The site on this DUF167 family protein from Sulfurimonas sp. posed a mixed chemical problem. Its strands exposed glutamates and basic residues alongside valines and a tyrosine, so a binder had to cover nonpolar surface while leaving nearby charges with water or a suitable partner. The binder was a nanobody, and both chains are numbered sequentially, without an antibody numbering scheme. All structures were modeled, and every binding effect is a prediction rather than a measurement.

Target sequence: MRARDLAHLFYEWEGDVLVVNILGTPAAKRDVIGKVKGNQLKVSVKAQPQNGKATDYMVVFLAKELGVSTSAIEVVYGRESIHKQLRIKAPKKLPDNIEFE

Starting nanobody: QVQLQESGGGLVQAGGSLRLSCAASGRTEDILRQGWYRQAPGKERELVATIYYNGNVYYADSVRGRFTIARDNAKNTVYLQMNSLNPEDTAVYYCNARVVETPELAFDNYWGQGTQVTVSS

Predicted starting complex, target first:
Amino acid sequence: MRARDLAHLFYEWEGDVLVVNILGTPAAKRDVIGKVKGNQLKVSVKAQPQNGKATDYMVVFLAKELGVSTSAIEVVYGRESIHKQLRIKAPKKLPDNIEFE
Amino acid sequence: QVQLQESGGGLVQAGGSLRLSCAASGRTEDILRQGWYRQAPGKERELVATIYYNGNVYYADSVRGRFTIARDNAKNTVYLQMNSLNPEDTAVYYCNARVVETPELAFDNYWGQGTQVTVSS
């Protein structure tokens, strides 16, 4: 199936790099990789939104969840927005709504 | 809407070079990234190279070190310099742009018509 399947609306593989659209929720009660909303994967983090802290915190959180170092994650869009796109090199673990290719 | 027009394809002997161009027009201010894909007969379309609005570039392993992607912002044109070509590079090359009019649509794509590159031994 092509990358434009309904299940693949929020992410794409470029080789071993996962490209994913994130809808971030800072100042949340829990750090969690949530459900898909439209073309975005919801990710909540406890960190406050000021001065890029939530984005940096989210990168650390996602690195742990996906089994990579923080250096494997690049914020290519939306560092200061709740709407983000990330490139994640060679993740070793994936949330249930993303499949390895 | 964004429109893309490729040029620069053709026939070249192995070891040679070609430079592809992709001119973008329309609402180009919302482009997140532009890139090149290729499709050889009987194979799936594959990523070759991308350049993001901030200048970051990424290459497929098969072309790293031989191909260079660059953008001329004044002309809204992306180039692919292809050096040390071999017959396995033979394919139709497609220009691609991804646009962020709304962040929810970041994977919406615009494609050119394609330009043939043929590398003879």

At the start, the binder's Arg33 and Arg98 formed salt bridges with the target's Glu12/Glu14 pair. CDR2 met target Glu74, Val76 and Arg87, while binder Phe107 in CDR3 lay against a patch including target Val19 and Asn21. Each round edited the best design so far, called the reference, and was compared with it.

## Round 1: positions 54 and 56

Together, the CDR2 edits p.Asn54Thr and p.Asn56Ser were predicted to strengthen binding greatly. Binder Asn54 had lacked a steady contact, whereas threonine hydrogen-bonded to target Glu74 and packed against Val76, a pairing that plausibly suited its hydroxyl and methyl groups. Serine preserved position 56's hydrogen bond to Glu74.

The pose also shifted, moving binder Tyr58 from target Glu74 and Arg87 to Glu14 and Gly15, and separating binder Arg98 from Glu14. Neither edit could be credited alone, and both entered the reference.

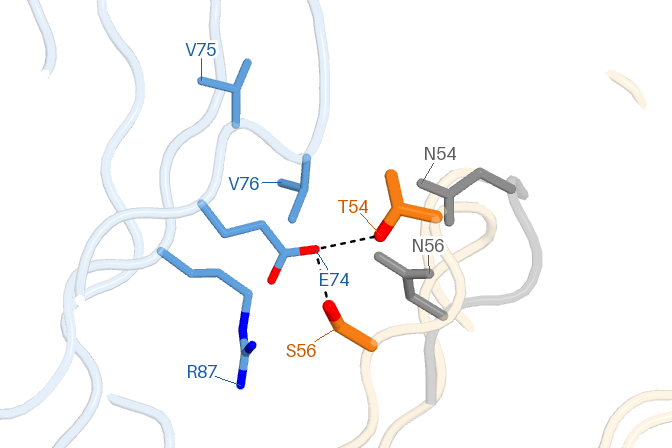
The edits p.Asn54Thr and p.Asn56Ser, with old side chains in gray, new ones in orange, and target Glu74, Val75, Val76 and Arg87 in blue. These views use one predicted model apiece and draw its polar contacts as dashes; a bond that most other predictions lack is treated as absent in the text.

## Round 2: position 56

The CDR2 edit p.Ser56Glu was predicted to weaken binding. Serine's hydrogen bond to target Glu74 gave way to a close approach between two carboxylates. Their repulsion probably outweighed a new salt bridge to target Arg87, and serine was retained.

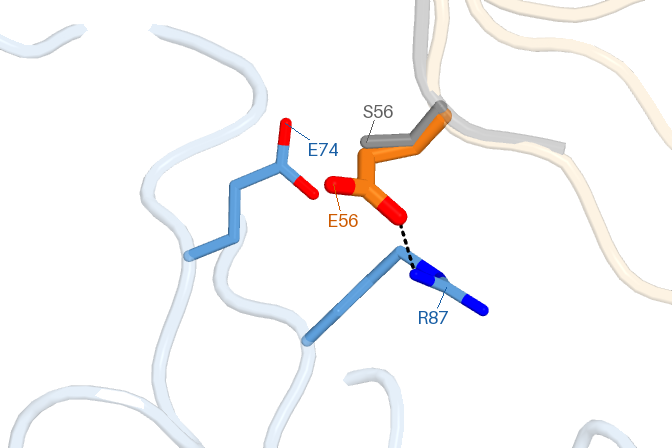
The edit p.Ser56Glu beside target Glu74 and Arg87.

## Round 3: positions 103 and 108

In CDR3, p.Pro103Ala with p.Asp108Leu was predicted to be severely damaging. Binder Pro103 had packed against target His83 and made a backbone hydrogen bond to it, while binder Asp108 had no steady partner. The variant could not be placed confidently and was dropped. Losing proline may have loosened the loop, but the two effects were not separated.

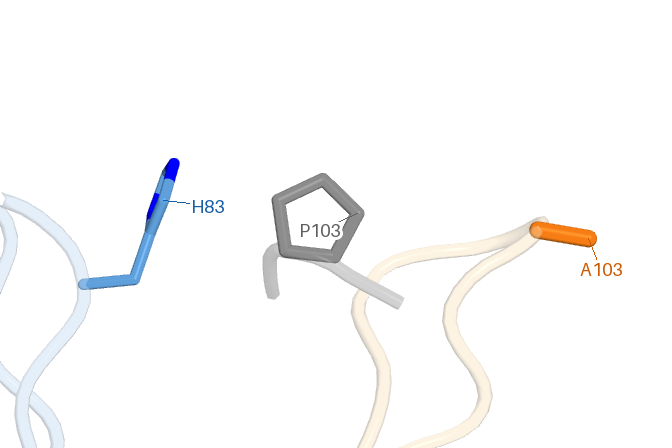
The edit p.Pro103Ala laid onto the reference pose near target His83.

## Round 4: positions 98 and 107

Combining p.Arg98Gln and p.Phe107Ser in CDR3 was predicted to be strongly deleterious. The first removed the charge that paired with target Glu12. The second removed a ring resting on target Phe10, Tyr11, Glu12, Val19, Asn21 and Gln85. Either loss could have mattered; no reliable pose emerged, and the reference stood.

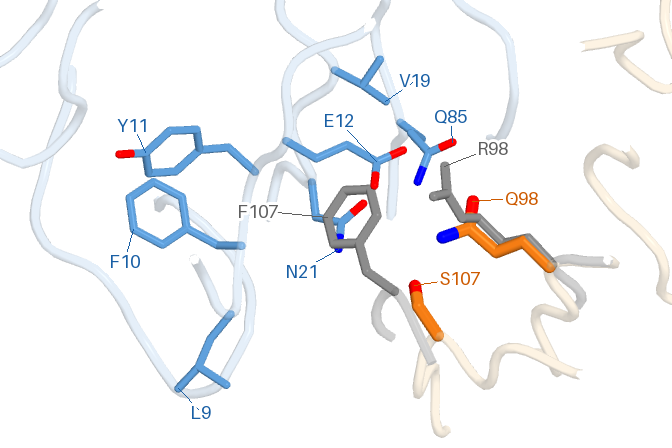
The edits p.Arg98Gln and p.Phe107Ser on the reference pose, with target residues including Phe10, Glu12, Val19 and Gln85.

## Round 5: positions 52 and 107

The pair p.Tyr52His (CDR2) and p.Phe107Tyr (CDR3) was predicted to weaken binding sharply and was not kept. Binder Tyr52 had hydrogen-bonded to target Glu14 and packed against Glu14, Val76 and Arg87. Histidine may have been too short to span them, or the added hydroxyl at 107 may have fitted poorly. Without a dependable pose, the cause remained open.

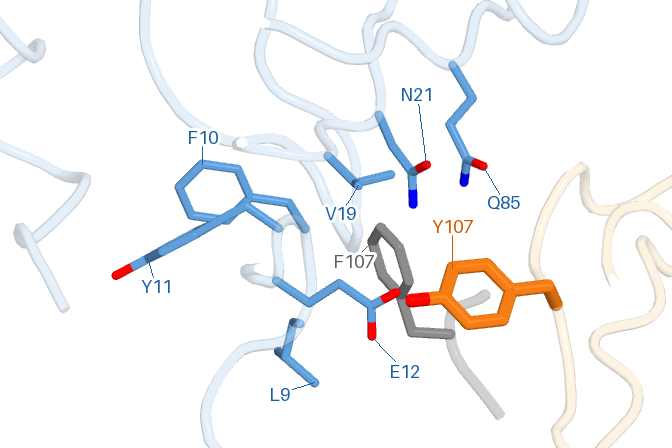
The edit p.Phe107Tyr overlaid on the reference pose near target Phe10, Tyr11, Val19 and Asn21.

## Round 6: positions 58, 98 and 108

Introducing p.Tyr58Trp in CDR2 with p.Arg98Pro and p.Asp108Gly in CDR3 was predicted to be highly damaging. Binder Tyr58 had hydrogen-bonded to the backbone of target Gly15, and binder Arg98 had paired with Glu12. The edits removed a hydroxyl and that positive charge, while proline and glycine may also have reshaped CDR3. The variant had no trustworthy pose and was set aside.

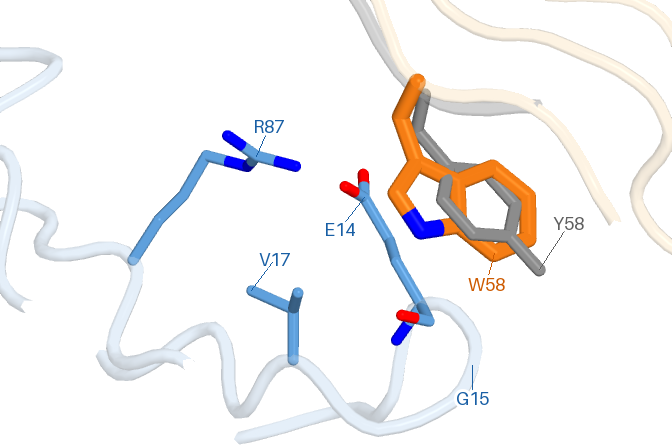
The edit p.Tyr58Trp on the reference pose beside target Glu14, Gly15, Val17 and Arg87.

## Round 7: positions 33 and 103

With p.Arg33Glu in CDR1 and p.Pro103Phe in CDR3, binding was predicted to weaken greatly. Binder Arg33 had formed salt bridges with target Glu12 and Glu14, which might repel a glutamate. Phenylalanine also replaced the proline against target His83. No confident placement distinguished these explanations, and neither edit advanced.

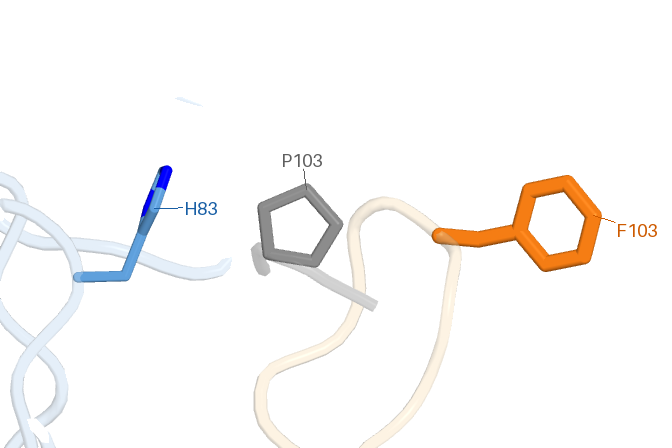
The edit p.Pro103Phe superimposed on the reference pose at target His83.

## Round 8: position 107

On its own, p.Phe107Arg was predicted to be severely deleterious. A flexible, charged side chain replaced the CDR3 ring that had covered target Val19 and its neighbors. New contacts could not be assigned reliably, but the result suggested a need for nonpolar packing here. Phenylalanine stayed.

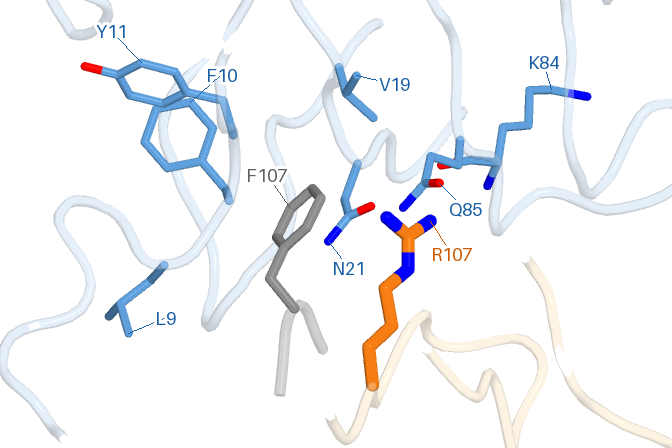
The edit p.Phe107Arg on the reference pose, with target residues including Phe10, Val19, Asn21 and Lys84.

## Round 9: positions 58 and 103

The edits p.Tyr58Asp (CDR2) and p.Pro103Glu (CDR3) were predicted to be very damaging and were discarded. Aspartate replaced a ring lying against target Glu14, possibly bringing like charges together, while glutamate replaced the proline contacting target His83. The pose was too uncertain to show which mattered.

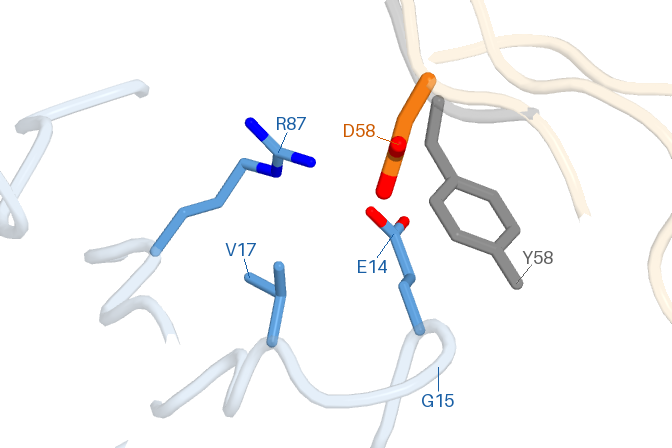
The edit p.Tyr58Asp laid onto the reference pose near target Glu14, Gly15, Val17 and Arg87.

## Round 10: position 33

In CDR1, p.Arg33Trp was predicted to weaken binding drastically. Tryptophan could not reproduce arginine's salt bridges to target Glu12 and Glu14, and its rigid bulk may have been hard to accommodate beside them. With no reliable pose, lost charge could not be distinguished from poor fit. The reference was unchanged.

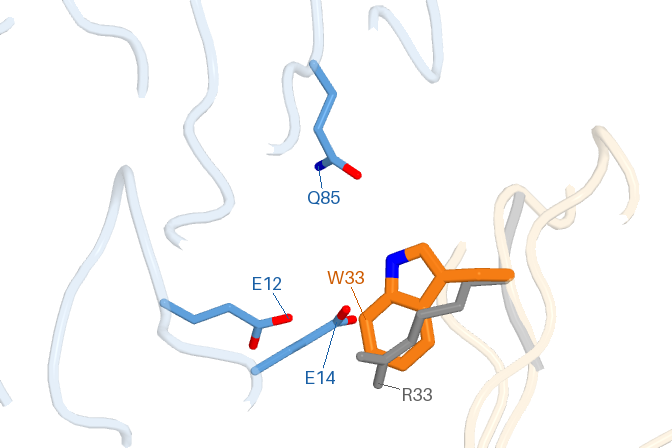
The edit p.Arg33Trp on the reference pose beside target Glu12, Glu14 and Gln85.

## Round 11: position 58

The CDR2 edit p.Tyr58Ala was predicted to be advantageous and was carried forward. Alanine still touched target Glu14 but gave up tyrosine's packing and hydrogen bond at Gly15. Elsewhere, binder Tyr53 gained a hydrogen bond to the backbone of target Val76, the backbone of binder Val57 bonded to target Arg87, and binder Glu104 met target His83. Binder Thr54 lost its packing on Val76. The benefit may therefore have come from neighbors settling around a smaller side chain.

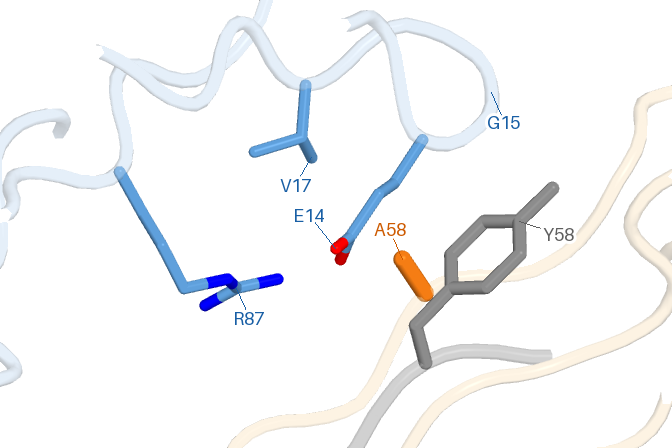
The edit p.Tyr58Ala with target Glu14, Gly15, Val17 and Arg87.

## Round 12: position 52

Also in CDR2, p.Tyr52Lys was predicted to be strongly deleterious. Although lysine could in principle pair with target Glu14, it lacked the ring that had also packed against target Val76 and Arg87, and Arg87 might repel it. No credible pose was available to check this, and tyrosine remained.

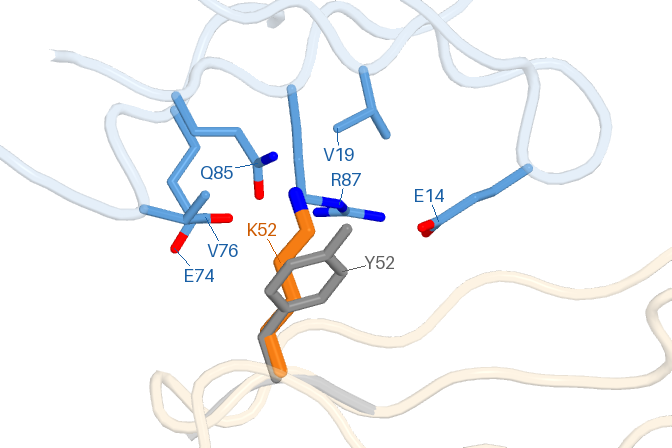
The edit p.Tyr52Lys overlaid on the reference pose near target Glu14, Glu74, Val76 and Arg87.

## Round 13: positions 53, 58 and 105

Combining p.Tyr53Ile and p.Ala58Tyr in CDR2 with p.Leu105Gly in CDR3 was predicted to be beneficial. The restored Tyr58 regained its contacts with target Gly15, while Ile53 lost the bond to target Val76. Binder Leu105 had packed against target Asn21, Tyr77, His83 and Lys84 and made a backbone hydrogen bond to Asn39; glycine held no steady contact.

In the shifted pose, binder framework Tyr37 hydrogen-bonded to target Glu12, binder Thr54 returned to Val76, and binder Ala106 met His83. The binder's Thr50, Val57 and Glu104 each lost a contact. Glycine may have let CDR3 resettle, although no edit was isolated. All three entered the reference.

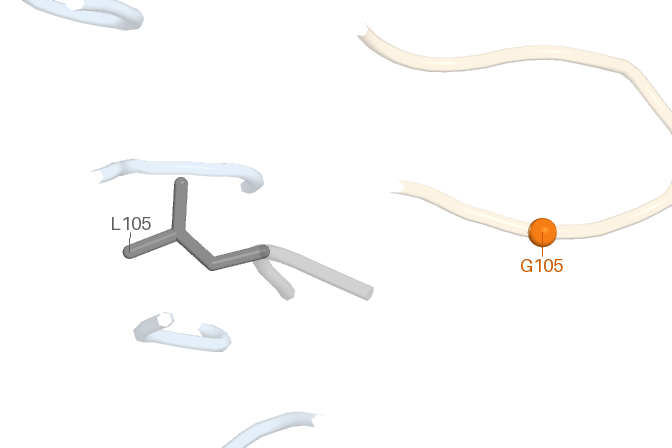
The edit p.Leu105Gly, with the old binder laid onto the new pose and no target residue near enough to draw.

## Round 14: positions 57 and 108

The pair p.Val57Thr (CDR2) and p.Asp108Tyr (CDR3) was predicted to be neutral. Either residue at 57 only grazed target Arg87. Position 108 traded a marginal contact with target Asn39 for packing on Ala3, but the pose shifted and binder Ala106 lost its packing on target His83. These changes may have offset each other, and neither edit was adopted.

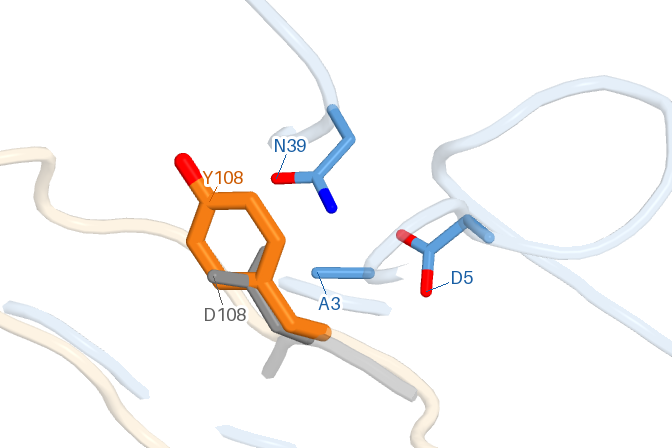
The edit p.Asp108Tyr with target Ala3, Asp5 and Asn39.

## Round 15: position 33

The CDR1 edit p.Arg33Met was predicted to be tolerated, with essentially no change. Both salt bridges to target Glu12 and Glu14 disappeared and methionine found no steady partner, while binder Thr50 gained packing on Glu14. The charge thus appeared dispensable in this background, making bulk a likelier explanation for the earlier tryptophan result. The reference kept arginine.

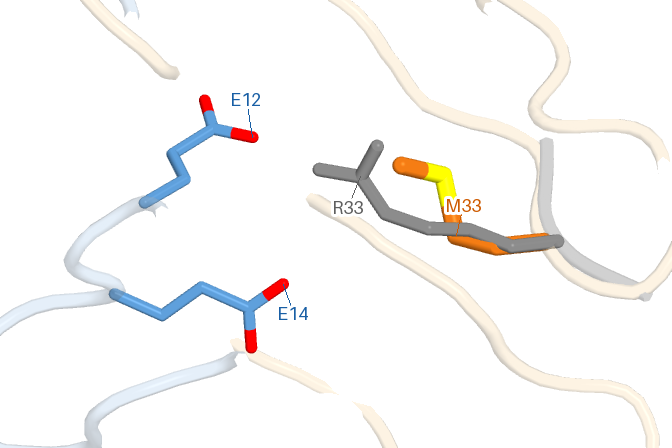
The edit p.Arg33Met beside target Glu12 and Glu14.

## Round 16: position 98

In CDR3, p.Arg98Lys was predicted to weaken binding greatly. Lysine preserved the salt bridge to target Glu12 but lost the hydrogen bond to Gln85, and binder Ala106 no longer packed against target His83. Charge alone seemed insufficient, perhaps because arginine's longer, branched end could engage both partners at once. Arginine was retained.

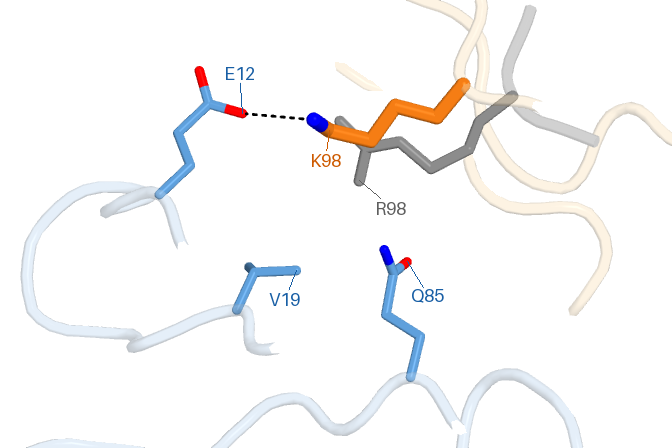
The edit p.Arg98Lys with target Glu12, Val19 and Gln85.

## Round 17: positions 52, 56 and 98

Together, p.Tyr52Glu and p.Ser56Leu in CDR2 and p.Arg98Asn in CDR3 were predicted to be severely damaging. They put an acid where tyrosine had bonded to target Glu14, removed a hydroxyl beside target Glu74, and shortened the side chain that had reached target Glu12 and Gln85. Any of these could have contributed. The variant could not be positioned reliably and was not kept.

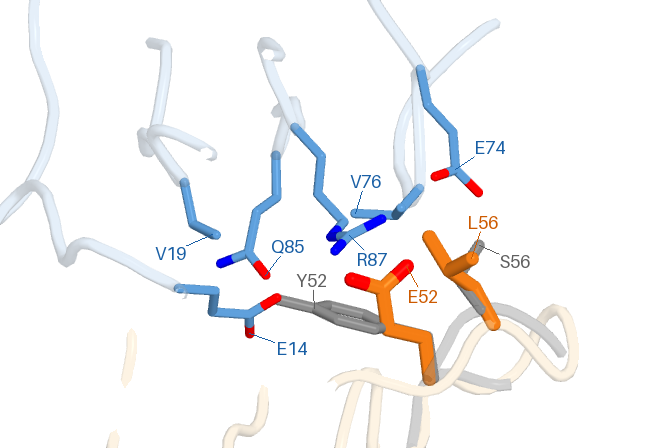
The edits p.Tyr52Glu and p.Ser56Leu on the reference pose near target Glu14, Glu74, Val76 and Arg87.

## The resulting design and the target's preferences

The best design overall came from round 13: QVQLQESGGGLVQAGGSLRLSCAASGRTEDILRQGWYRQAPGKERELVATIYITGSVYYADSVRGRFTIARDNAKNTVYLQMNSLNPEDTAVYYCNARVVETPEGAFDNYWGQGTQVTVSS

It differed from the start by p.Tyr53Ile, p.Asn54Thr, p.Asn56Ser and p.Leu105Gly. Its interface was modeled with confidence, and the combined edits were predicted to strengthen binding greatly.

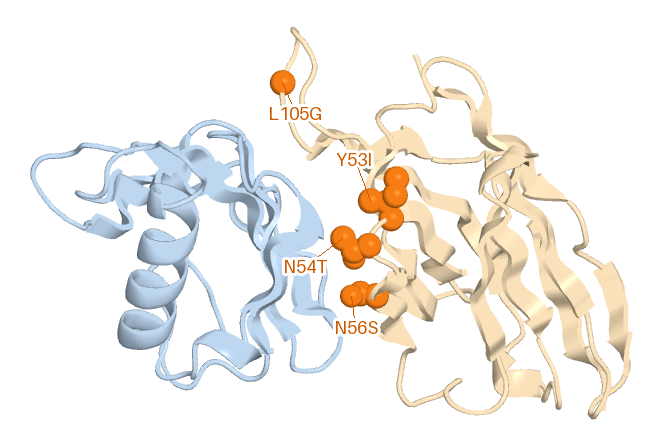
The whole final complex, with the target in pale blue, the binder in pale orange, and side chains that differ from the start as orange spheres.

The predictions favored an interface built on the binder's Tyr52, Arg98 and Phe107, each of which was highly sensitive to a single edit. Position 52 suited a hydrogen-bonding aromatic residue across target Glu14, Val76 and Arg87, and position 98 suited arginine between target Glu12 and Gln85. Position 107 suited a nonpolar ring, which in the final model lay against target Asn21, Gln40, Tyr77, His83, Lys84 and Gln85, largely where binder Leu105 had been. Small hydroxyl side chains at binder positions 54 and 56 were favored as a pair beside target Glu74.

There was more freedom at binder position 33, which accepted methionine, and at 58, where alanine and tyrosine each appeared in an improved design. The predictions argued against an acid at 56, tryptophan at 33, a positive charge replacing the ring at 52 or 107, and even lysine at 98. Keeping binder Pro103 also looked prudent, although it was only ever changed alongside other residues.